# Antibody substitutions against a phage AdoMet_MTases domain protein

The target was the AdoMet_MTases domain containing protein of an uncultured Caudovirales phage: MKATKKAWKSATDNLRARQVQRQHTDDNRTAPNVLRDYKLHLQKCGFGESILDVGCGGQFLKTQIPSDVHYIGIDAFPIDGIDTLKLAIEDDESLVLSVDTVCCMAVLDNCRNFDKAIENIKQIAKKNIIILTGIDIEVDQYHTFKLQLEDFSERFKDWNQTHYEELTPKVWLLCYSR

The starting antibody Fv, numbered sequentially along each chain, was: VH: QVQLQESGPGLVKPSETLSLTCTVSGGSISISRPNLGWIRQPPGKGLEWIGSILRNRKTLYNPSLKSRVTISVDTSKNQFSLKMNSMTAADTAVYYCARWPGAPPPLLDDDEEEDLGYWGQGTLVTVSS VL: QSALTQPPSVSGAPGQRVAISCTGSSALVGGNIHVHWYQQLPRTAPKLLIYGNNQRASGVPDRFSGSQSGTSASLVITGLQPEDEADYFCQSYDFNLKAEVFGTGTKVTVL

This is the structural model for those sequences.
């Protein structure tokens, strides 16, 4: 499951622009609070002593983590002024990383290569993988793939599913451990 | 205790190919953890990274050397190797095989730490006509 | 080319404290980037001293310590002993170049 670099960058740019707009308008105040309660999601899944934030953007997840947990943020398109490692999860160079928990918060439905992303995530994570994702959402200017729950269950057969929950219509929290 | 030992020729002619082997003893090669590979040190100079074996036999090479370097693993022999083409006098150095911490590394438990920081004794490779 | 800069040499009398700096760009030293330290005794292979900025490797005396602040990492040796006379190197990974980088090296002399 692959997208072209142009389509992927376009979807990423559109999503980032929407997130910035929501942070500066009243629309951010109407977003469902359950989707942004990353602290609760981390507690449901367990997260160990180190976290990789894939496609970290503005690093909101970092504000939800205890200060004694080691945090690493990666993004293919870093935001200026934020301490982010310029790295795509699909690239083999990501395999230099090793953490207790990999977090993919609203990023896998707009990645470049879904299969490669999952393959690398499973090698990097020592204990847990936490995914917040849209399911059955149409491909558009914000999304490169229409993902189904089966796309995850098929690729995580060798991991224990420790949590799954539809938080809002079409938005799911998925947690895996080993 | 894990030990690394380089083997191969100490003398290579200009334009020829260097071939070195690193044998691991006292433990097995773990390809589930990164940063196993090759580093060189020209006499009286600093250390230069040549390349790494990442997880799952994926490799990463120094961009300045990438066109002429190949690193491979033979887990059945508990060995990994370096092949470097088109040798010149500038390639004269002590060649080390090693395992080092990742960058950025996770916090390591005691078992993982025991496999880190081991270097071979080094082998001098001289390139001369 | 990416560089980790160290002072060429430092010296101290037995029992004293010496500090070795390792300075680079934010791609090499800072925030998410960890620095490792090695000791190289004359005519021997490097030996890991400190990893992850401040974690001592197994068997390393507690008189060796590491820290990181801003774009600089530091190795400190307290209670300097004659056997500490060696070359010391820092190491980091450059995510822009996708390359491991070693520092320029520091010779520690015990007076």
């Amino acid at each position: 499951m692959k997208a072209t670099k142009k389509a992927w960058k376009s979807a990423t740019d559109n999503l980032r622009a929407r997130q910035v707009q929501r942070q500066h308008t009243d629309d951010n105040r109407t977003a469902p609070n359950v989707l942004r309660d990353y602290k609760l999601h981390l507690q449901k899944c367990g997260f160990g002593e180190s976290i990789l934030d894939v496609g970290c953007g503005g690093q909101f997840l970092k504000t939800q983590i205890p200060s004694d947990v080691h945090y690493i943020g990666i993004d293919a398109f870093p935001i200026d002024g934020i301490d982010t490692l310029k790295l795509a999860i699909e690239d083999d160079e990501s395999l230099v990383l090793s953490v207790d928990t990999v977090c993919c918060m609203a990023v896998l439905d707009n990645c470049r290569n879904f299969d490669k992303a999952i393959e690398n995530i499973k090698q990097i994570a020592k204990k847990n993988i936490i995914i917040l994702t849209g399911i059955d959402i149409e491909v558009d200017q914000y999304h490169t793939f229409k993902l189904q729950l089966e796309d995850f269950s098929e690729r995580f057969k060798d991991w224990n599913q420790t949590h799954y929950e539809e938080l809002t219509p079409k938005v799911w929290l998925l947690c895996y451990s080993r | 205790q894990v030990q690394l030992q380089e083997s191969g020729p100490g003398l290579v002619k200009p334009s020829e190919t260097l071939s070195l082997t690193c044998t691991v003893s006292g433990g097995s090669i773990s390809i589930s953890r990164p940063n196993l590979g090759w580093i060189r040190q020209p006499p009286g100079k600093g250390l230069e990274w040549i390349g790494s074996i990442l997880r799952n036999r994926k490799t990463l090479y120094n961009p300045s050397l990438k066109s002429r370097v190949t690193i491979s693993v033979d887990t059945s022999k508990n060995q990994f190797s370096l092949k470097m083409n088109s040798m010149t006098a500038a390639d004269t150095a002590v060649y080390y095989c090693a395992r080092w911490p990742g960058a950025p590394p996770p916090l390591l438990d005691d078992d993982e730490e025991e496999d880190l920081g081991y270097w071979g004794q080094g082998t001098l490779v001289t390139v001369s006509s | 080319q990416s560089a980790l800069t160290q002072p060429p040499s430092v010296s101290g009398a037995p029992g004293q404290r010496v500090a070795i700096s390792c300075t680079g760009s934010s791609a090499l030293v800072g925030g998410n980037i960890h620095v490792h330290w090695y000791q190289q005794l004359p005519r021997t292979a490097p030996k890991l001293l400190i990893y992850g900025n401040n974690q001592r490797a197994s068997g390393v005396p507690d008189r060796f310590s590491g820290s990181q602040s801003g774009t600089s990492a530091s190795l400190v040796i307290t209670g300097l002993q004659p056997e500490d006379e060696a070359d010391y190197f820092c190491q980091s990974y450059d995510f822009n170049l996708k390359a491991e980088v070693f520092g320029t090296g520091t010779k520690v002399t015990v007076l």

All structures and binding changes described here were computed, and none was observed experimentally.

## CDR-L3 and CDR-H2

The first variant combined VL Y93P and F95W. VL Y93 had rested on target V96, and VL F95 on target L85, L87, V96 and L97. The pair came out behind the starting design, the initial baseline, in the prediction. No reliable pose emerged, perhaps because this hydrophobic patch tolerated neither proline nor a larger ring, although either alone could have been responsible.

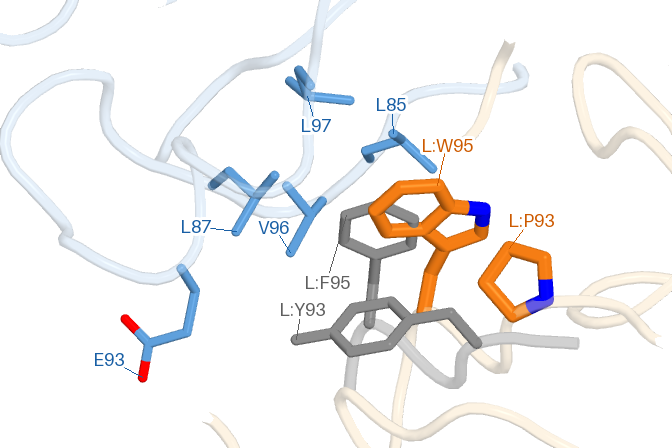
VL F95W and Y93P beside target L85, L87, E93, V96 and L97, with old side chains gray, new ones orange and target residues blue. In every panel, a dashed line is a polar contact in that particular model; only those that persist from model to model count as bonds in the text.

VH R55K and K58R came next. VH R55 had hydrogen-bonded to target S98 and the backbone of L95, L97 and Q123, while VH K58 formed a salt bridge with target D92. Predicted to boost binding, this variant became the baseline. The new lysine bonded only to S98 and the L97 backbone, but the arginine bridged both D92 and E119. Its broad guanidinium group plausibly suited these neighbouring carboxylates.

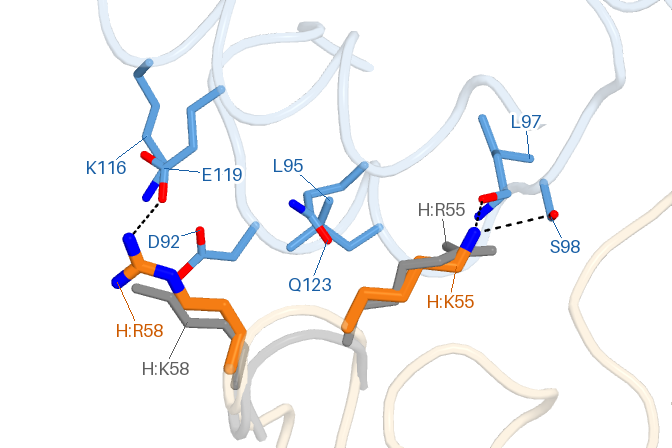
VH R55K and K58R near target D92, L95, L97, S98, E119 and Q123.

## CDR-H3 and its neighbours

VH G102N, L108R and D109S were introduced with VL Y93F. VH G102 and L108 had no stable contacts, VH D109 grazed target K126, and VL Y93 lay against target V96. The combination was superior by the score and was carried forward. VL F93 still covered V96, suggesting that the hydroxyl was dispensable, and VH N102 brushed V96 and S98. VH R108 and S109 made no lasting contact, and the gain had no clear source.

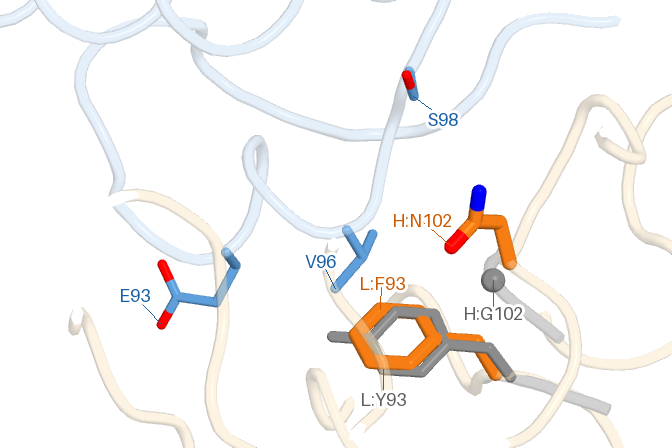
VL Y93F and VH G102N with target E93, V96 and S98.

VH P104V was paired with VL E100Q. The proline had touched target I72 and L85, whereas the glutamate had no persistent partner. This variant was predicted to diminish binding and was dropped. Valine exchanged L85 for L97 and glutamine remained unengaged, which did little to explain the decline.

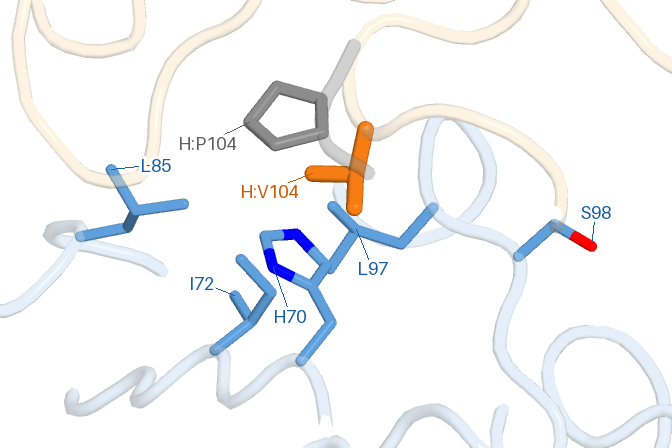
VH P104V among target H70, I72, L85, L97 and S98.

Before VH K55N and L107P were made, the lysine hydrogen-bonded to target S98 and the Q123 backbone, and the leucine lacked a stable contact. The pair came out ahead in the prediction and was adopted. VH N55 bonded to Q123, and VH P107 skimmed target E49. Nearby, VH L54 gained packing on D92 and a backbone bond to Q123, and VH R57 formed a salt bridge with E119. The shorter residue at VH 55 may have let CDR-H2 settle more closely.

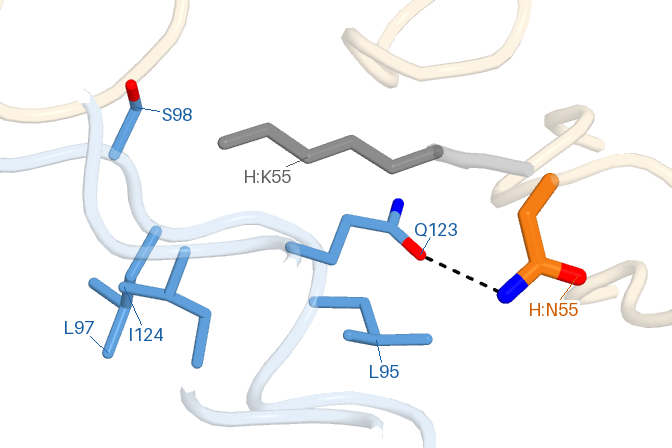
VH K55N near target L95, L97, S98, Q123 and I124.

## CDR-H2 and the surrounding loops

Another variant comprised VH I31M, L54Y, R58Q and P104I. In the baseline, VH I31 grazed target Q123, VH L54 lay against D92 and L95, VH R58 bridged D92 and E119 and bonded to N120, and VH P104 touched H70, I72 and V99. The result was far inferior by the score. Methionine made no stable contact, tyrosine moved onto L95 and V96, isoleucine met I72 and L97, and glutamine touched only L95. Losing the salt bridges was a likely contributor.

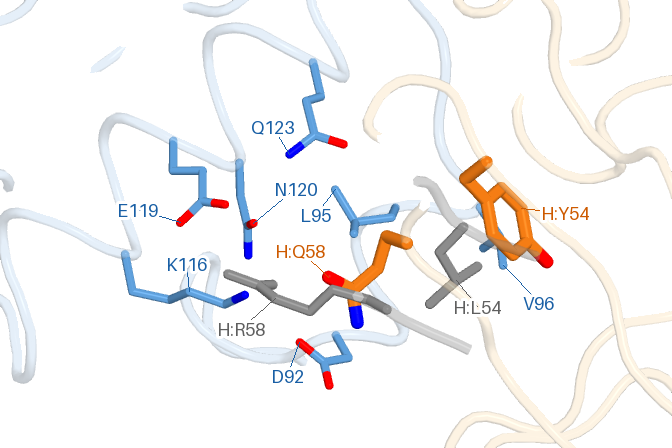
VH R58Q and L54Y with target D92, L95, V96, E119, N120 and Q123.

VH R58Y and P106I were then combined with VL G31S and N32S. Besides the arginine's salt bridges, the original residues supplied hydrogen bonds from VL N32 to target D83, and light contacts from VH P106 to K126 and VL G31 to H70 and D83. Predicted binding diminished sharply. The antibody could not be placed with confidence, possibly because polar anchors on both chains had been replaced together.

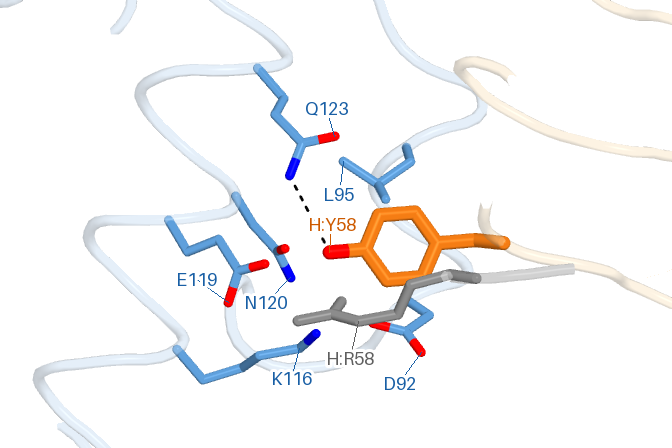
VH R58Y near target D92, K116, E119 and N120.

VH L54S and VL H34A shortened the leucine on target D92 and L95 and the histidine that hydrogen-bonded to target H70. They came out behind in the prediction. Neither small residue held a contact, and the salt bridge from VH R57 to E119 disappeared, suggesting that the reach of one or both original side chains mattered.

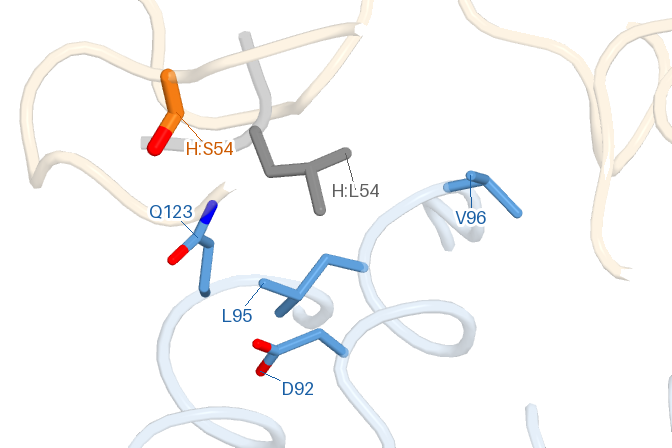
VH L54S beside target D92, L95, V96 and Q123.

VH P34Y and VL G31D replaced a proline resting on target L95 and V96 and a glycine just touching target H70 and D83. By the score, the variant was markedly inferior. It yielded no dependable pose, so crowding by tyrosine and repulsion between the new aspartate and D83 remained conjectures.

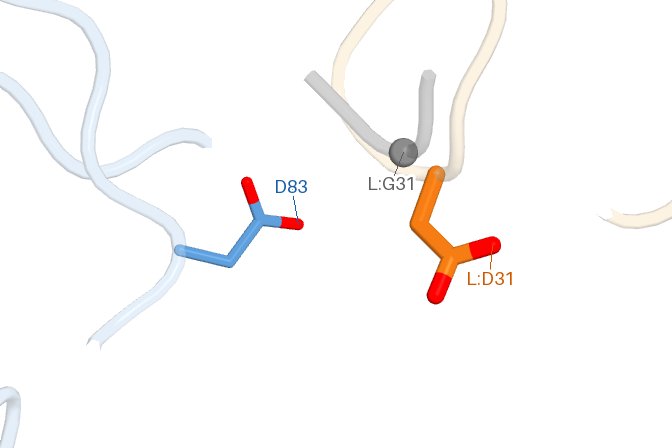
VL G31D next to target D83.

VH L54K was tested with VH P104V, altering the contacts with target D92 and L95 and with H70, I72 and V99, respectively. The pair fell far behind in the prediction. The pose shifted, valine met I72 and L97, and lysine kept L95 and the backbone bond to Q123 but formed no salt bridge with D92. Another charge may have been poorly accommodated in this already basic loop.

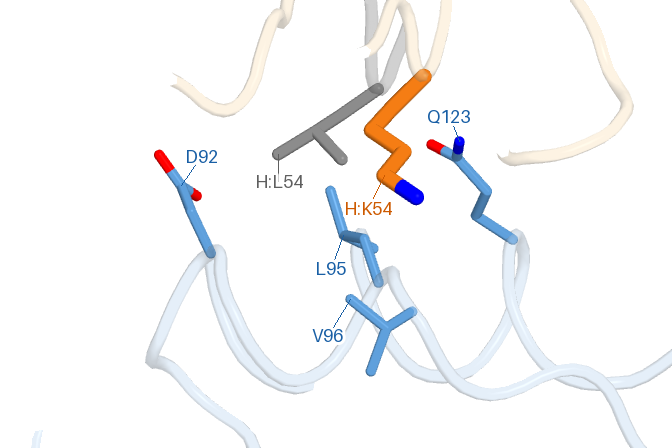
VH L54K with target D92, L95, V96 and Q123.

## CDR-H1 and the surface around target V96

VH N35L changed a residue that only grazed target V96. This single substitution was predicted to boost binding and entered the baseline. Leucine packed against V96, and VH R33 gained contact with S98 and a hydrogen bond to the Q123 backbone. A nonpolar side chain probably complemented the valine better than an amide had.

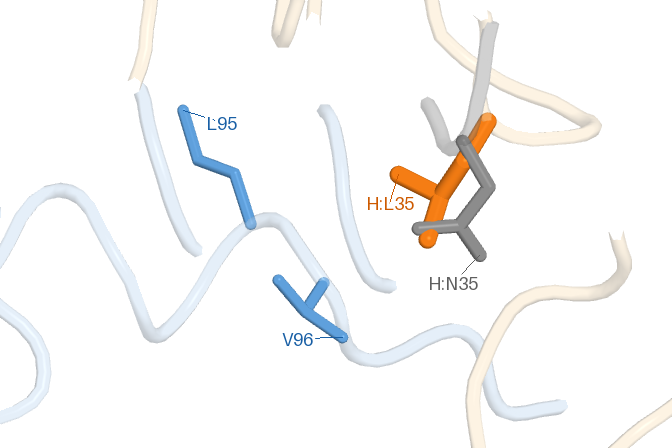
VH N35L beside target L95 and V96.

VH L54A, also made alone, trimmed the leucine lying on target D92 and L95. The variant was much inferior by the score. Alanine retained L95 but lost D92 and the backbone bond to Q123, implying that leucine both filled space and positioned the loop.

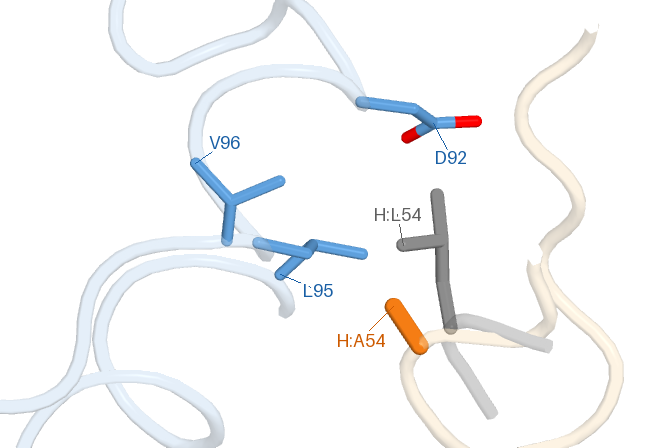
VH L54A near target D92, L95 and V96.

VH L54M, R57K, L60Q and N102D were applied together. Along with that same leucine, they replaced VH R57, paired with target E119, VH L60, resting on E93, and VH N102, bonded to the V96 backbone. The set was predicted to diminish binding greatly. With no credible pose, the cause could not be assigned, although aspartate cannot donate a side-chain hydrogen bond as asparagine can.

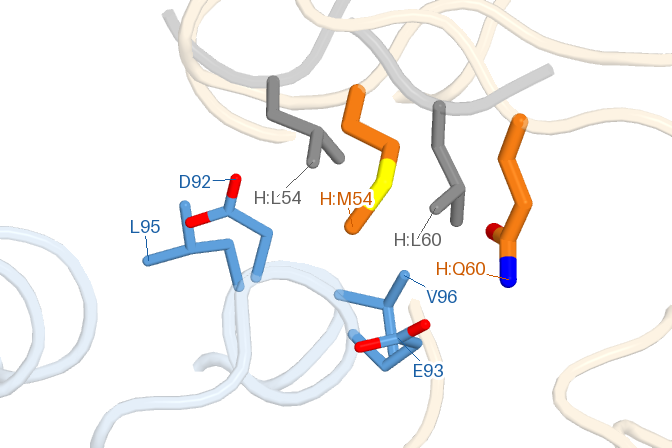
VH L54M and L60Q with target D92, E93, L95 and V96.

VH P104V was also examined by itself, at the proline touching target H70, I72 and V99. It came out about level in the prediction, and the baseline stayed. Valine covered I72 and L97, apparently an even exchange of packing. The earlier losses involving it may therefore have arisen from its partner substitutions, though the baselines differed.

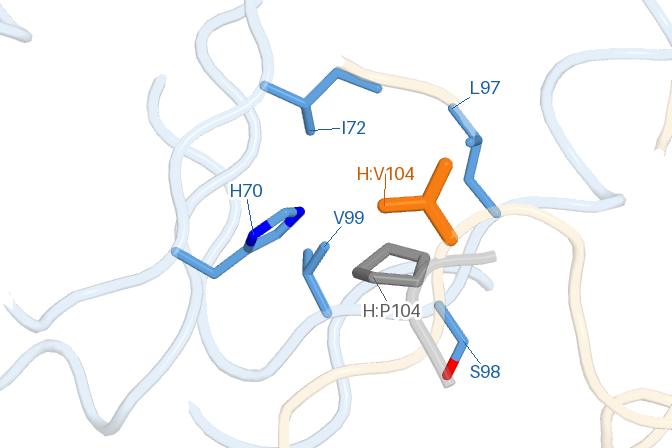
VH P104V among target H70, I72, L97, S98 and V99.

VH R33F and R58I replaced two arginines. The former had hydrogen-bonded to target S98 and the backbone of Q123 and I124, and the latter to N120 while bridging D92 and E119. The variant came out far behind in the prediction. No trustworthy pose was found, consistent with hydrophobic side chains being unable to satisfy these polar partners.

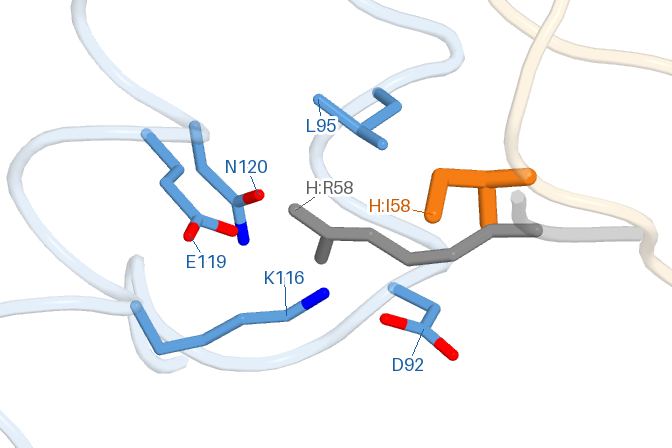
VH R58I near target D92, K116, E119 and N120.

## The assembled interface

The best design carried VH N35L, R55N, K58R, G102N, L107P, L108R and D109S with VL Y93F. Its modelled interface was confident, and it was far superior to the start by the score.

Its sequence was: VH: QVQLQESGPGLVKPSETLSLTCTVSGGSISISRPLLGWIRQPPGKGLEWIGSILNNRRTLYNPSLKSRVTISVDTSKNQFSLKMNSMTAADTAVYYCARWPNAPPPPRSDDEEEDLGYWGQGTLVTVSS VL: QSALTQPPSVSGAPGQRVAISCTGSSALVGGNIHVHWYQQLPRTAPKLLIYGNNQRASGVPDRFSGSQSGTSASLVITGLQPEDEADYFCQSFDFNLKAEVFGTGTKVTVL

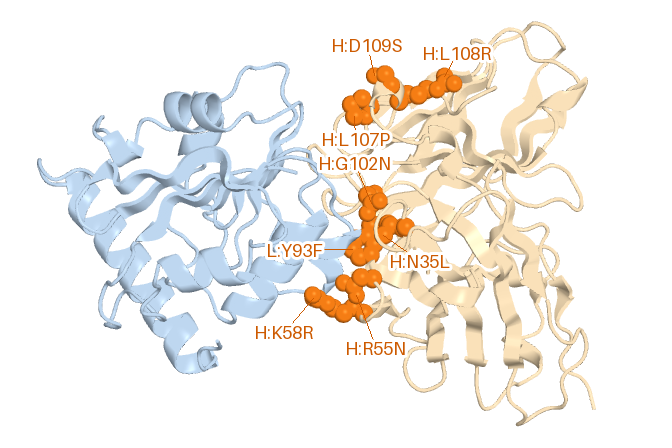
The final complex, with the target pale blue, the binder pale orange and side chains differing from the start as orange spheres.

The predictions favored nonpolar cover for target L85, L87, L95, V96 and L97, supplied by leucines at VH 35 and 54 and phenylalanines at VL 93 and 95. Around this patch they favored arginines at VH 57 and 58 for target D92 and E119, and hydrogen bonding from VH R33, N55 and N102 to the surface formed by V96, S98 and Q123. VL N32 and K98 engaged target D83 and E93, and VH 104 accepted proline or valine against I72.

The predictions argued against shrinking VH L54, and every other replacement there also belonged to a losing variant. Uncharged residues at VH 58, substitutions at VL 31, tyrosine at VH 34 and the VL Y93P and F95W pair were likewise disfavored, although only in combinations that left individual responsibility unresolved.